User: The target is a bacterial NADPH-dependent 7-cyano-7-deazaguanine reductase: MLGRQRAAQQRGSRRRNPAAPAEGAEAAAPPAPDLRLEIQDPEAVRPGLLETFPYEYPGSPATVEISTDEFTAVCPWSGLPDFGTVTIRYLPRERVLELRSFKYYLLSYRSVGIYQEHAANRILQDLVRACAPEWMELDLDYRVRGGIRTVVRVRWARPAA

The starting design is a 93-residue minibinder: MFDIRLERREDGSFVLIFEDEEFGPEGYEKQSVVHEILDPDRREAVREVFEHQLEVYRQSAERDPERYDLDAFLEELDEALDEALEELDEQSQ

Predicted structure:
């Protein structure tokens, strides 16, 4: 079972104010925003945007590969954006993914707090539900953060007959 | 079934690998997560976090395999990595 959801994030403790303490009665700079208060939970993802159209060549061995380096979502811990390259490969059965709708679907993650592993699973799960392929693979290759590169690879295939 | 391991690369970087595989009525599913530690200035601190979290996981699984949740492990690992990296950034500021 892929696509488990984390509980909605609670408001975290405030970070240290980066400004020096204000002198005397001077108006202090506003505290830095707690970016985690701006994070949407994963229910804000919009799988209903996904569209497909009939595939004219069922049974063809041709695979489809789609890649975009514009994926972004929010780290639930820090409130900062994560950036990544999403690559999907699939063997269509009866339906083919409509690419404009896929772009808007991915954009629905822009303000969503979701861990890297969970984002990959959620995207695959939503695509499989929409396209019903013979099989689908997804790679989510995140931009290096903190000296760490994370790649999540997920695969789904239809049950054996 | 799943596997968690820490591997050292020839360039001195570390890779934490998680793999999980499931066959069921809803289909075949496979997941692979690779965390690759590229920054030479942070490798030892990040390696220590990985090794500590792996040891906690192994002890929990030995003590009560039915209670330990793999998703909880992955969340705890992500949090520990983020904390460690933030602390390192603060020290270098």
């Amino acid at each position: 079972m892929l696509g488990r959801q984390r509980a909605a994030q609670q408001r975290g403790s405030r970070r240290r104010n980066p400004a020096a303490p204000a002198e005397g009665a001077e108006a202090a700079a506003p505290p830095a925003p707690d970016l985690r208060l701006e994070i949407q939970d994963p229910e804000a993802v919009r799988p209903g945007l996904l569209e497909t159209f009939p595939y004219e060549y069922p049974g063809s061995p041709a695979t489809v590969e789609i890649s975009t380096d514009e994926f972004t979502a929010v780290c639930p811990w820090s409130g900062l954006p994560d950036f990544g390259t999403v690559t999907i490969r699939y063997l269509p059965r009866e339906r083919v993914l409509e690419l404009r709708s896929f772009k808007y679907y991915l954009l629905s993650y822009r303000s969503v707090g979701i861990y890297q592993e969970h984002a990959a699973n959620r995207i695959l799960q939503d695509l499989v539900r929409a396209c019903a392929p013979e099989w689908m693979e997804l790679d989510l290759d995140y931009r290096v953060r903190g000296g760490i590169r994370t790649v999540v690879r997920v695969r789904w295939a239809r049950p054996a007959a | 079934m799943f596997d968690i391991r820490l591997e050292r690369r020839e360039d001195g970087s570390f890779v934490l690998i998680f793999e999980d595989e499931e066959f069921g009525p809803e289909g075949y599913e496979k997941q692979s997560v690779v965390h690759e530690i590229l920054d030479p200035d942070r490798r030892e601190a990040v390696r220590e976090v990985f090794e500590h979290q792996l040891e906690v996981y192994r002890q929990s699984a030995e003590r009560d395999p039915e209670r330990y949740d793999l998703d909880a492990f992955l969340e705890e690992l992500d949090e520990a990595l983020d904390e460690a990296l933030e602390e390192l950034d603060e020290q270098s500021q």

Where do they meet?

Model: The binder's third strand pairs, backbone to backbone, with the target strand running from R149 to A157. The following loop meets target G147, the first helix reaches target G146 and I148, and the second helix lies against target W77 and Y115. All structures and binding outcomes here are computed predictions, not measurements.

User: Is the E29->V/V34->T variant predicted to strengthen or weaken binding?

Model: Predicted to strengthen it, so it becomes the current lead. Both edits lie in the pairing strand. E29 rests on target W156, whereas valine only grazes that area, and T34 keeps the backbone hydrogen bond to target V151. Valine and threonine both suit strands, but the contacts show no clear gain, and neither edit can be credited alone.

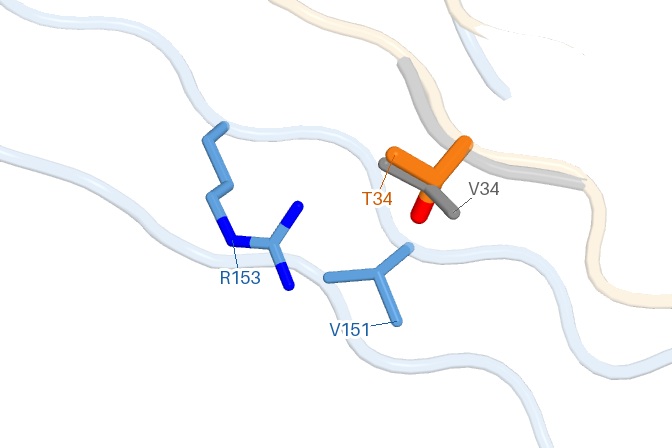
V34->T beside target V151 and R153, with the old side chain gray, the new one orange and target residues blue. Dashes in these pictures mark polar contacts in a single prediction; the text follows the consensus of the predictions, so the two can differ.

User: True or false: relative to the current lead, F50->K is predicted to favor binding.

Model: True, by a large margin, and it is carried forward. Neither residue at this first-helix position keeps contact with the target, so the effect seems indirect. The binder settles differently: its second helix gives up contacts with target Y115 and E117, while first-helix A45 and H52 reach target I148 and Y115. Binder T34 also gains a hydrogen bond to target R153.

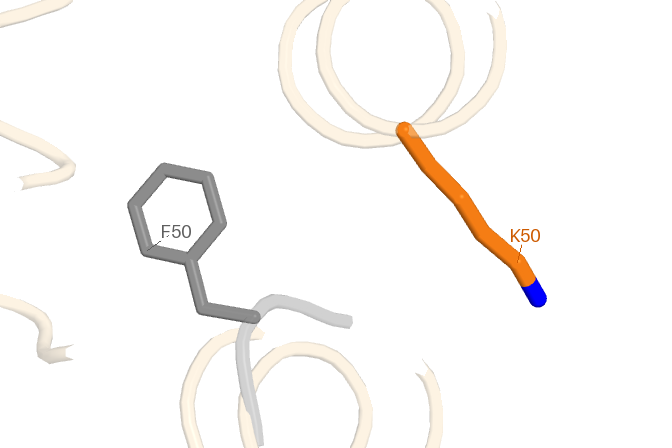
F50->K, with the old binder overlaid on the new pose and no target residue near enough to draw.

User: Consider Y28->F. Does it raise, lower or preserve predicted binding?

Model: It preserves it, and the current lead stays. This strand residue bonds to target A157 through its backbone either way, so the tyrosine hydroxyl appears dispensable.

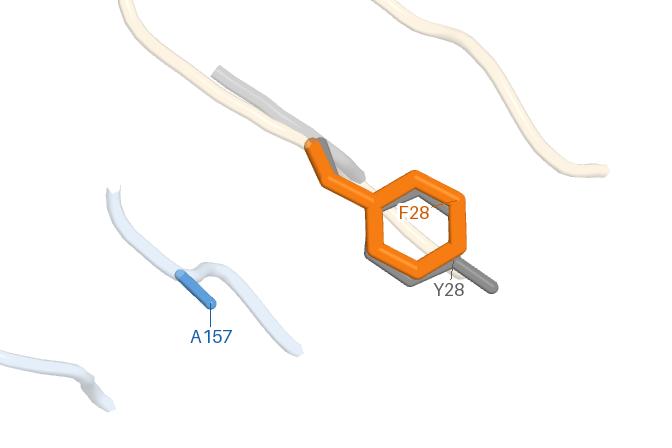
Y28->F beside target A157.

User: Would E51->K tighten or loosen the modelled grip?

Model: Neither, likely, so it is left out. The charge reverses, but this first-helix position has no lasting contact with the target in either form.

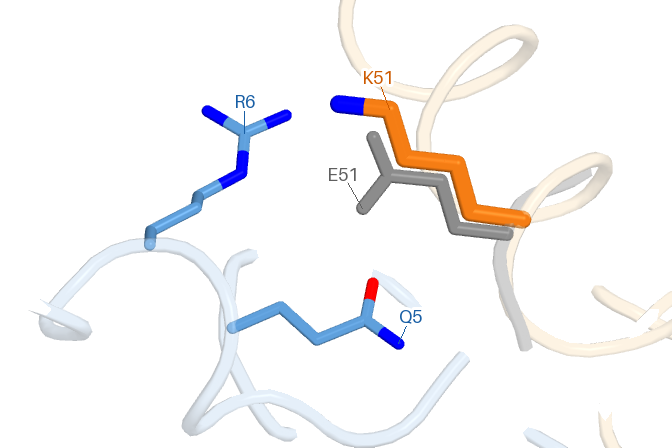
E51->K with target Q5 and R6.

User: Is H35->I a good or bad idea for predicted binding?

Model: A bad one; predicted binding drops, and H35 stays. From the pairing strand, histidine lies against target T150 and hydrogen-bonds to it. Isoleucine has no polar group to make that bond and only brushes target I148, R149 and T150. Binder H52 also loses contact with target E117. This spot seems to want a polar partner.

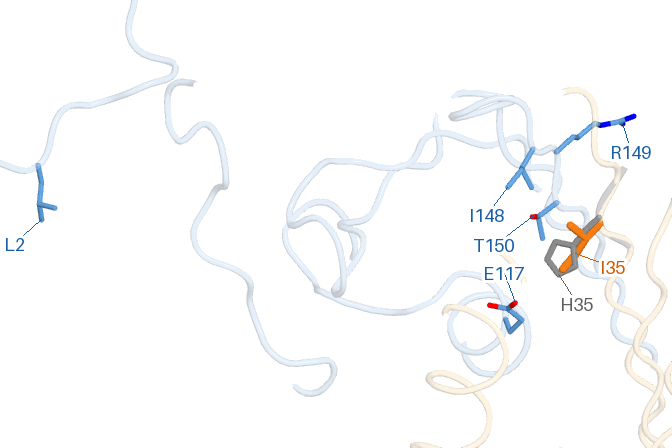
H35->I among target L2, E117, I148, R149 and T150.

User: I only want variants predicted to improve binding. Does V29->I/S32->M qualify?

Model: It doesn't; predicted binding is flat. The larger I29 reaches target W156, and M32 lies along target R153 while keeping the backbone bond to it. Extra nonpolar contact on this part of the strand brings no evident benefit.

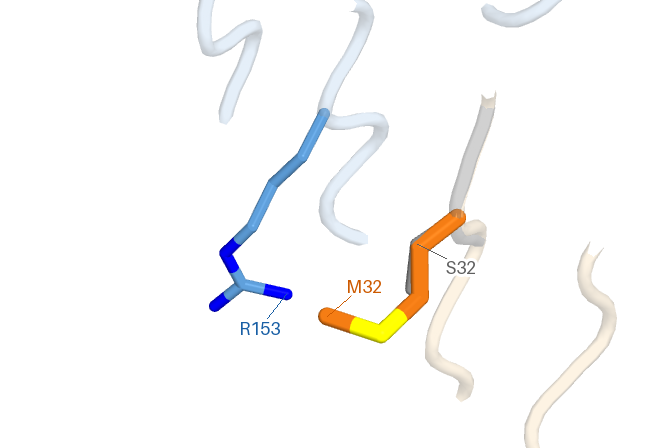
S32->M beside target R153.

User: Is E36->P/D39->N predicted to strengthen or weaken binding?

Model: Predicted to weaken it greatly, so it is rejected. Proline has no backbone NH, and P36 merely touches target R149 where E36 makes a strand-pairing bond. In the binder's loop, N39 loses the backbone bond to target G147, as does neighboring L38. The end of the pairing appears to fray. Proline is the natural suspect, though the edits aren't separated.

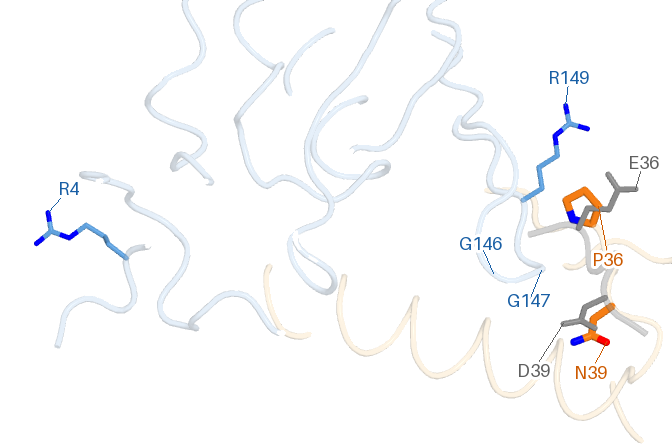
E36->P/D39->N with target R4, G146, G147 and R149.

User: True or false: Y28->W/I37->Y/V49->A/Q59->Y would favor binding in the model.

Model: False; predicted binding falls sharply, and none is kept. On the strand, W28 adds contact with target R155 and A157, and Y37 reaches target I148. On the first helix, A49 loses I148, while Y59 trades target H118 for Q10 and P76, retaining Y115. The binder repositions and its D39 lets go of target G147. This variant alone can't assign the blame.

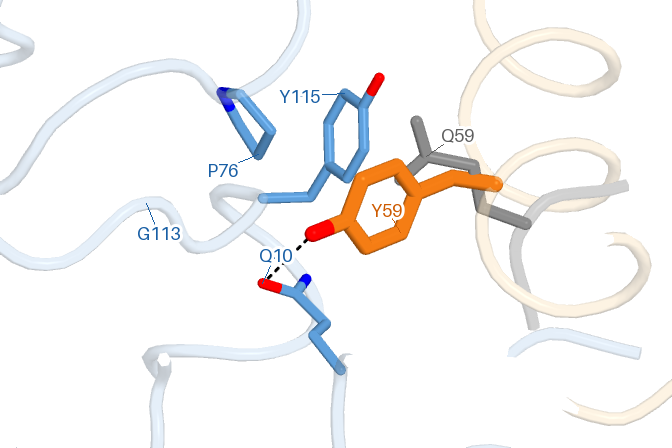
Q59->Y with target Q10, P76, G113 and Y115, the old binder overlaid on the new pose.

User: Consider I37->Y alone. Does it raise, lower or preserve predicted binding?

Model: It lowers it greatly and is discarded. I37, at the strand's end, only skims target G147. Tyrosine presses against target I148, but binder D39 again loses its backbone bond to G147, and binder V56 loses its bond to target H118. The bulky ring probably displaces the loop, which could also account for the previous variant's drop.

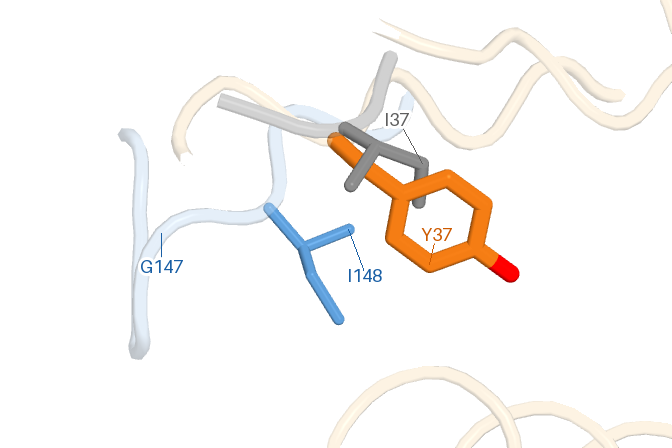
I37->Y beside target G147 and I148.

User: Would Q31->N/E36->Q tighten or loosen the modelled grip?

Model: Neither, likely; the current lead stands. The shorter N31 still hydrogen-bonds to target N121 and also touches target V154. Q36 keeps the backbone bond to target R149, suggesting that pairing matters more here than negative charge.

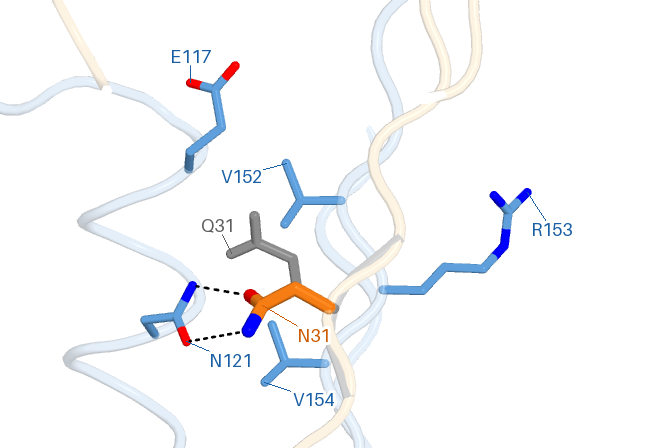
Q31->N among target E117, N121, V152, R153 and V154.

User: What about S13->T/E48->A/V49->I/Q59->E: good or bad for predicted binding?

Model: Good; predicted affinity rises, and this becomes the current lead. T13, on the second strand, is off the interface. On the first helix, position 48 stays peripheral, and I49 meets target I148 as valine does, with a little more nonpolar bulk. E59 keeps contact with target Y115 and H118 and adds a hydrogen bond to H118. A carboxylate suits histidine, so that bond may help, but no edit is isolated.

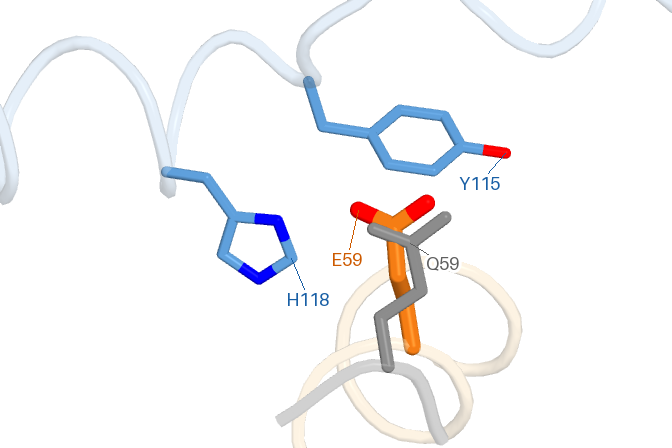
Q59->E beside target Y115 and H118.

User: Does E26->I/Y28->E/A48->M/E51->Q qualify as a predicted improvement?

Model: It doesn't; predicted binding holds level. In the loop before the pairing strand, I26 keeps its bond to target W156 and gains contact with that ring and target Q125 and V128. However, E28 loses the backbone bond to target A157, while M48 and Q51 contribute little or no contact. Gains and losses may cancel.

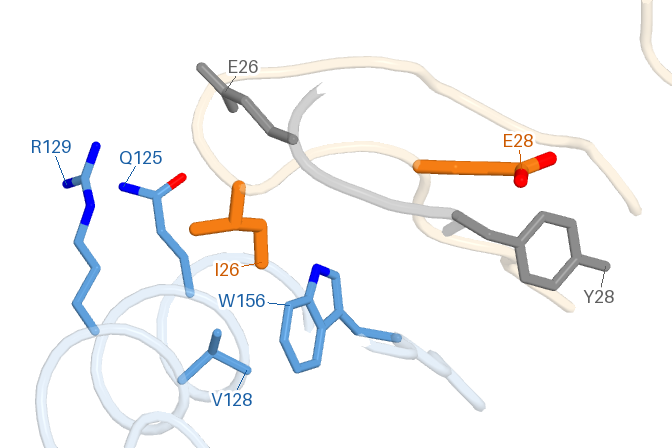
E26->I/Y28->E with target Q125, V128, R129 and W156, the old binder overlaid on the new pose.

User: Is K30->R/E36->V/L38->Q/E55->V predicted to strengthen or weaken binding?

Model: Predicted to weaken it, so it is set aside. R30, V36 and Q38 keep their backbone bonds, and V55 still touches target Y115. But V36 cannot form the salt bridge that E36 makes with target R149 in the current lead, and polar Q38 loses leucine's nonpolar contact with target V144. Binder H52 also leaves target Y115. Any of these losses could contribute.

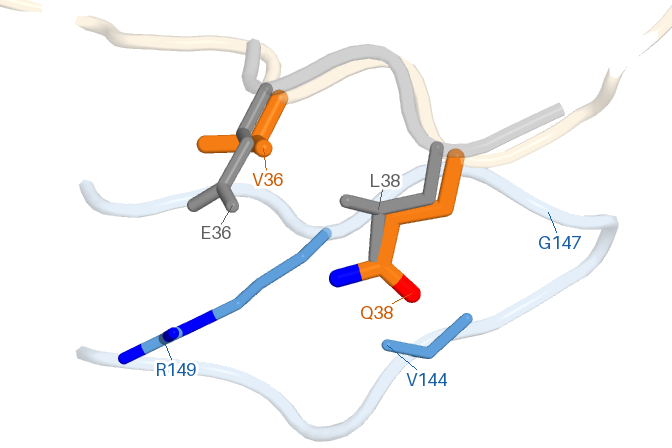
E36->V/L38->Q with target V144, G147 and R149.

User: True or false: E26->K/V33->I is expected to favor binding.

Model: False; predicted binding is unaffected, and neither is adopted. K26 keeps the bond to target W156, which involves backbone and seems indifferent to charge. On the strand, I33 sits against target E117 and V152 just as valine does.

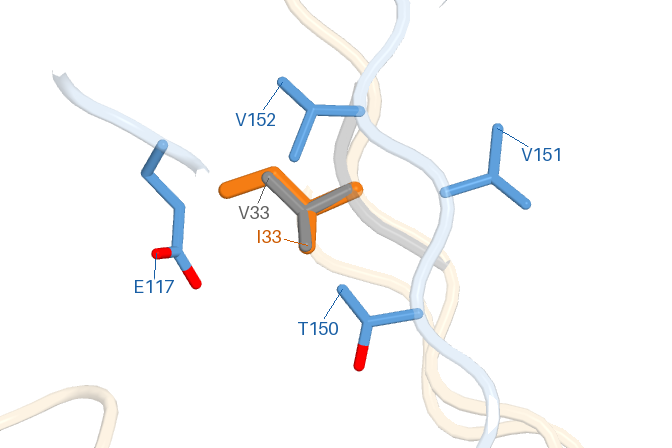
V33->I among target E117, T150, V151 and V152.

User: Consider D39->T. Does it raise, lower or preserve predicted binding?

Model: It preserves it, leaving the current lead in place. Threonine nestles against target G147 and keeps the loop's backbone bond to it, so aspartate's charge appears unnecessary.

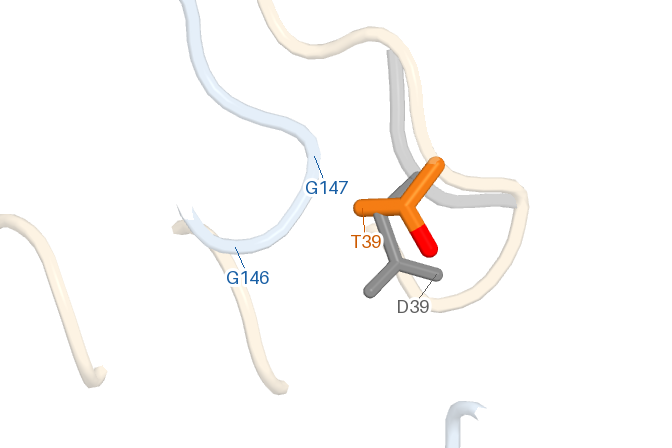
D39->T beside target G146 and G147.

User: Would I49->M tighten or loosen the modelled grip?

Model: Loosen it considerably, so I49 stays. Both side chains touch target I148, and binder H35 even gains contact there, so the contacts don't explain the drop. Possibly compact, branched valine and isoleucine seat the first helix better than long, flexible methionine.

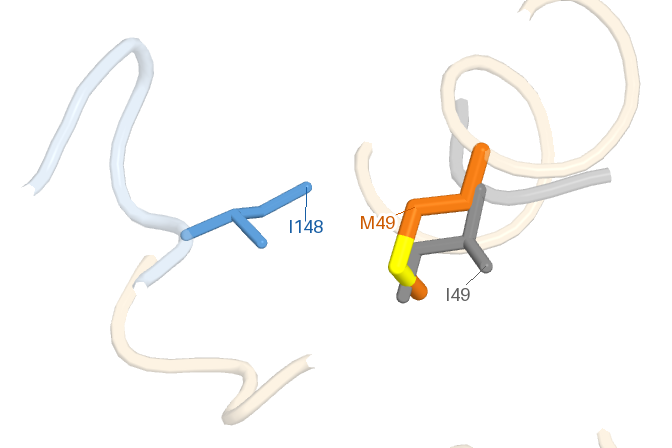
I49->M beside target I148.

User: Is V29->E/H35->L a good or bad idea for predicted binding?

Model: A bad one; predicted binding drops, and it isn't kept. E29 gains a salt bridge and a backbone bond with target R155, while the bond to target A157 slips from binder Y28 to G27. L35 touches target I148 and T150 but loses the hydrogen bond to T150, and binder H52 loses contact with target E117. That echoes H35->I and points to losing histidine, though the altered pairing may also matter.

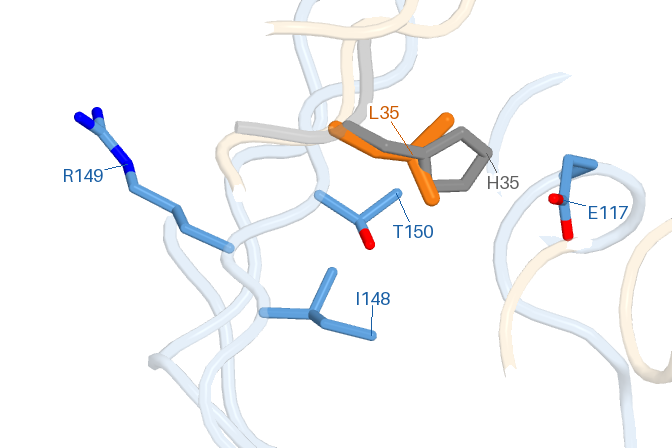
H35->L among target E117, I148, R149 and T150.

User: Which design comes out best overall?

Model: The one carrying S13->T/E29->V/V34->T/E48->A/V49->I/F50->K/Q59->E, which has a confidently modelled interface and is predicted to bind far better than the start: MFDIRLERREDGTFVLIFEDEEFGPEGYVKQSVTHEILDPDRREAVRAIKEHQLEVYRESAERDPERYDLDAFLEELDEALDEALEELDEQSQ

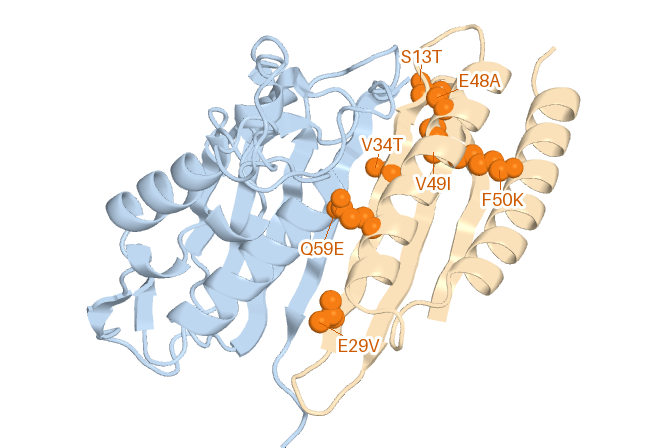
The final complex, with the target pale blue, the binder pale orange and side chains that differ from the start as orange spheres.

User: What does this target want from a binder?

Model: The predictions favor an unbroken strand pairing, with binder positions 28, 30, 32, 34 and 36 bonded to the target backbone from A157 to R149, and loop residues 38 and 39 anchored on target G147. Along that stretch, they favor histidine at 35 for target T150, an amide at 31 for target N121, and valine or isoleucine at 33 for target V152. The best design also sets T34 against target R153, E36 against target R149 and L38 against target V144.

On the binder's first helix, they favor a compact, branched nonpolar residue at 49 for target I148, and lysine over phenylalanine at 50. Binder H52, Q53, E55, V56, E59 and S60 cover target Y115, E117 and H118, with the polar side chains at 52, 53, 59 and 60 supplying hydrogen bonds.

The predictions disfavor tyrosine at 37, methionine at 49, aliphatic replacements for H35 and, probably, proline in the pairing strand. Added contact appears to count for little when it costs the hydrogen bonds that hold the strand and loop in place.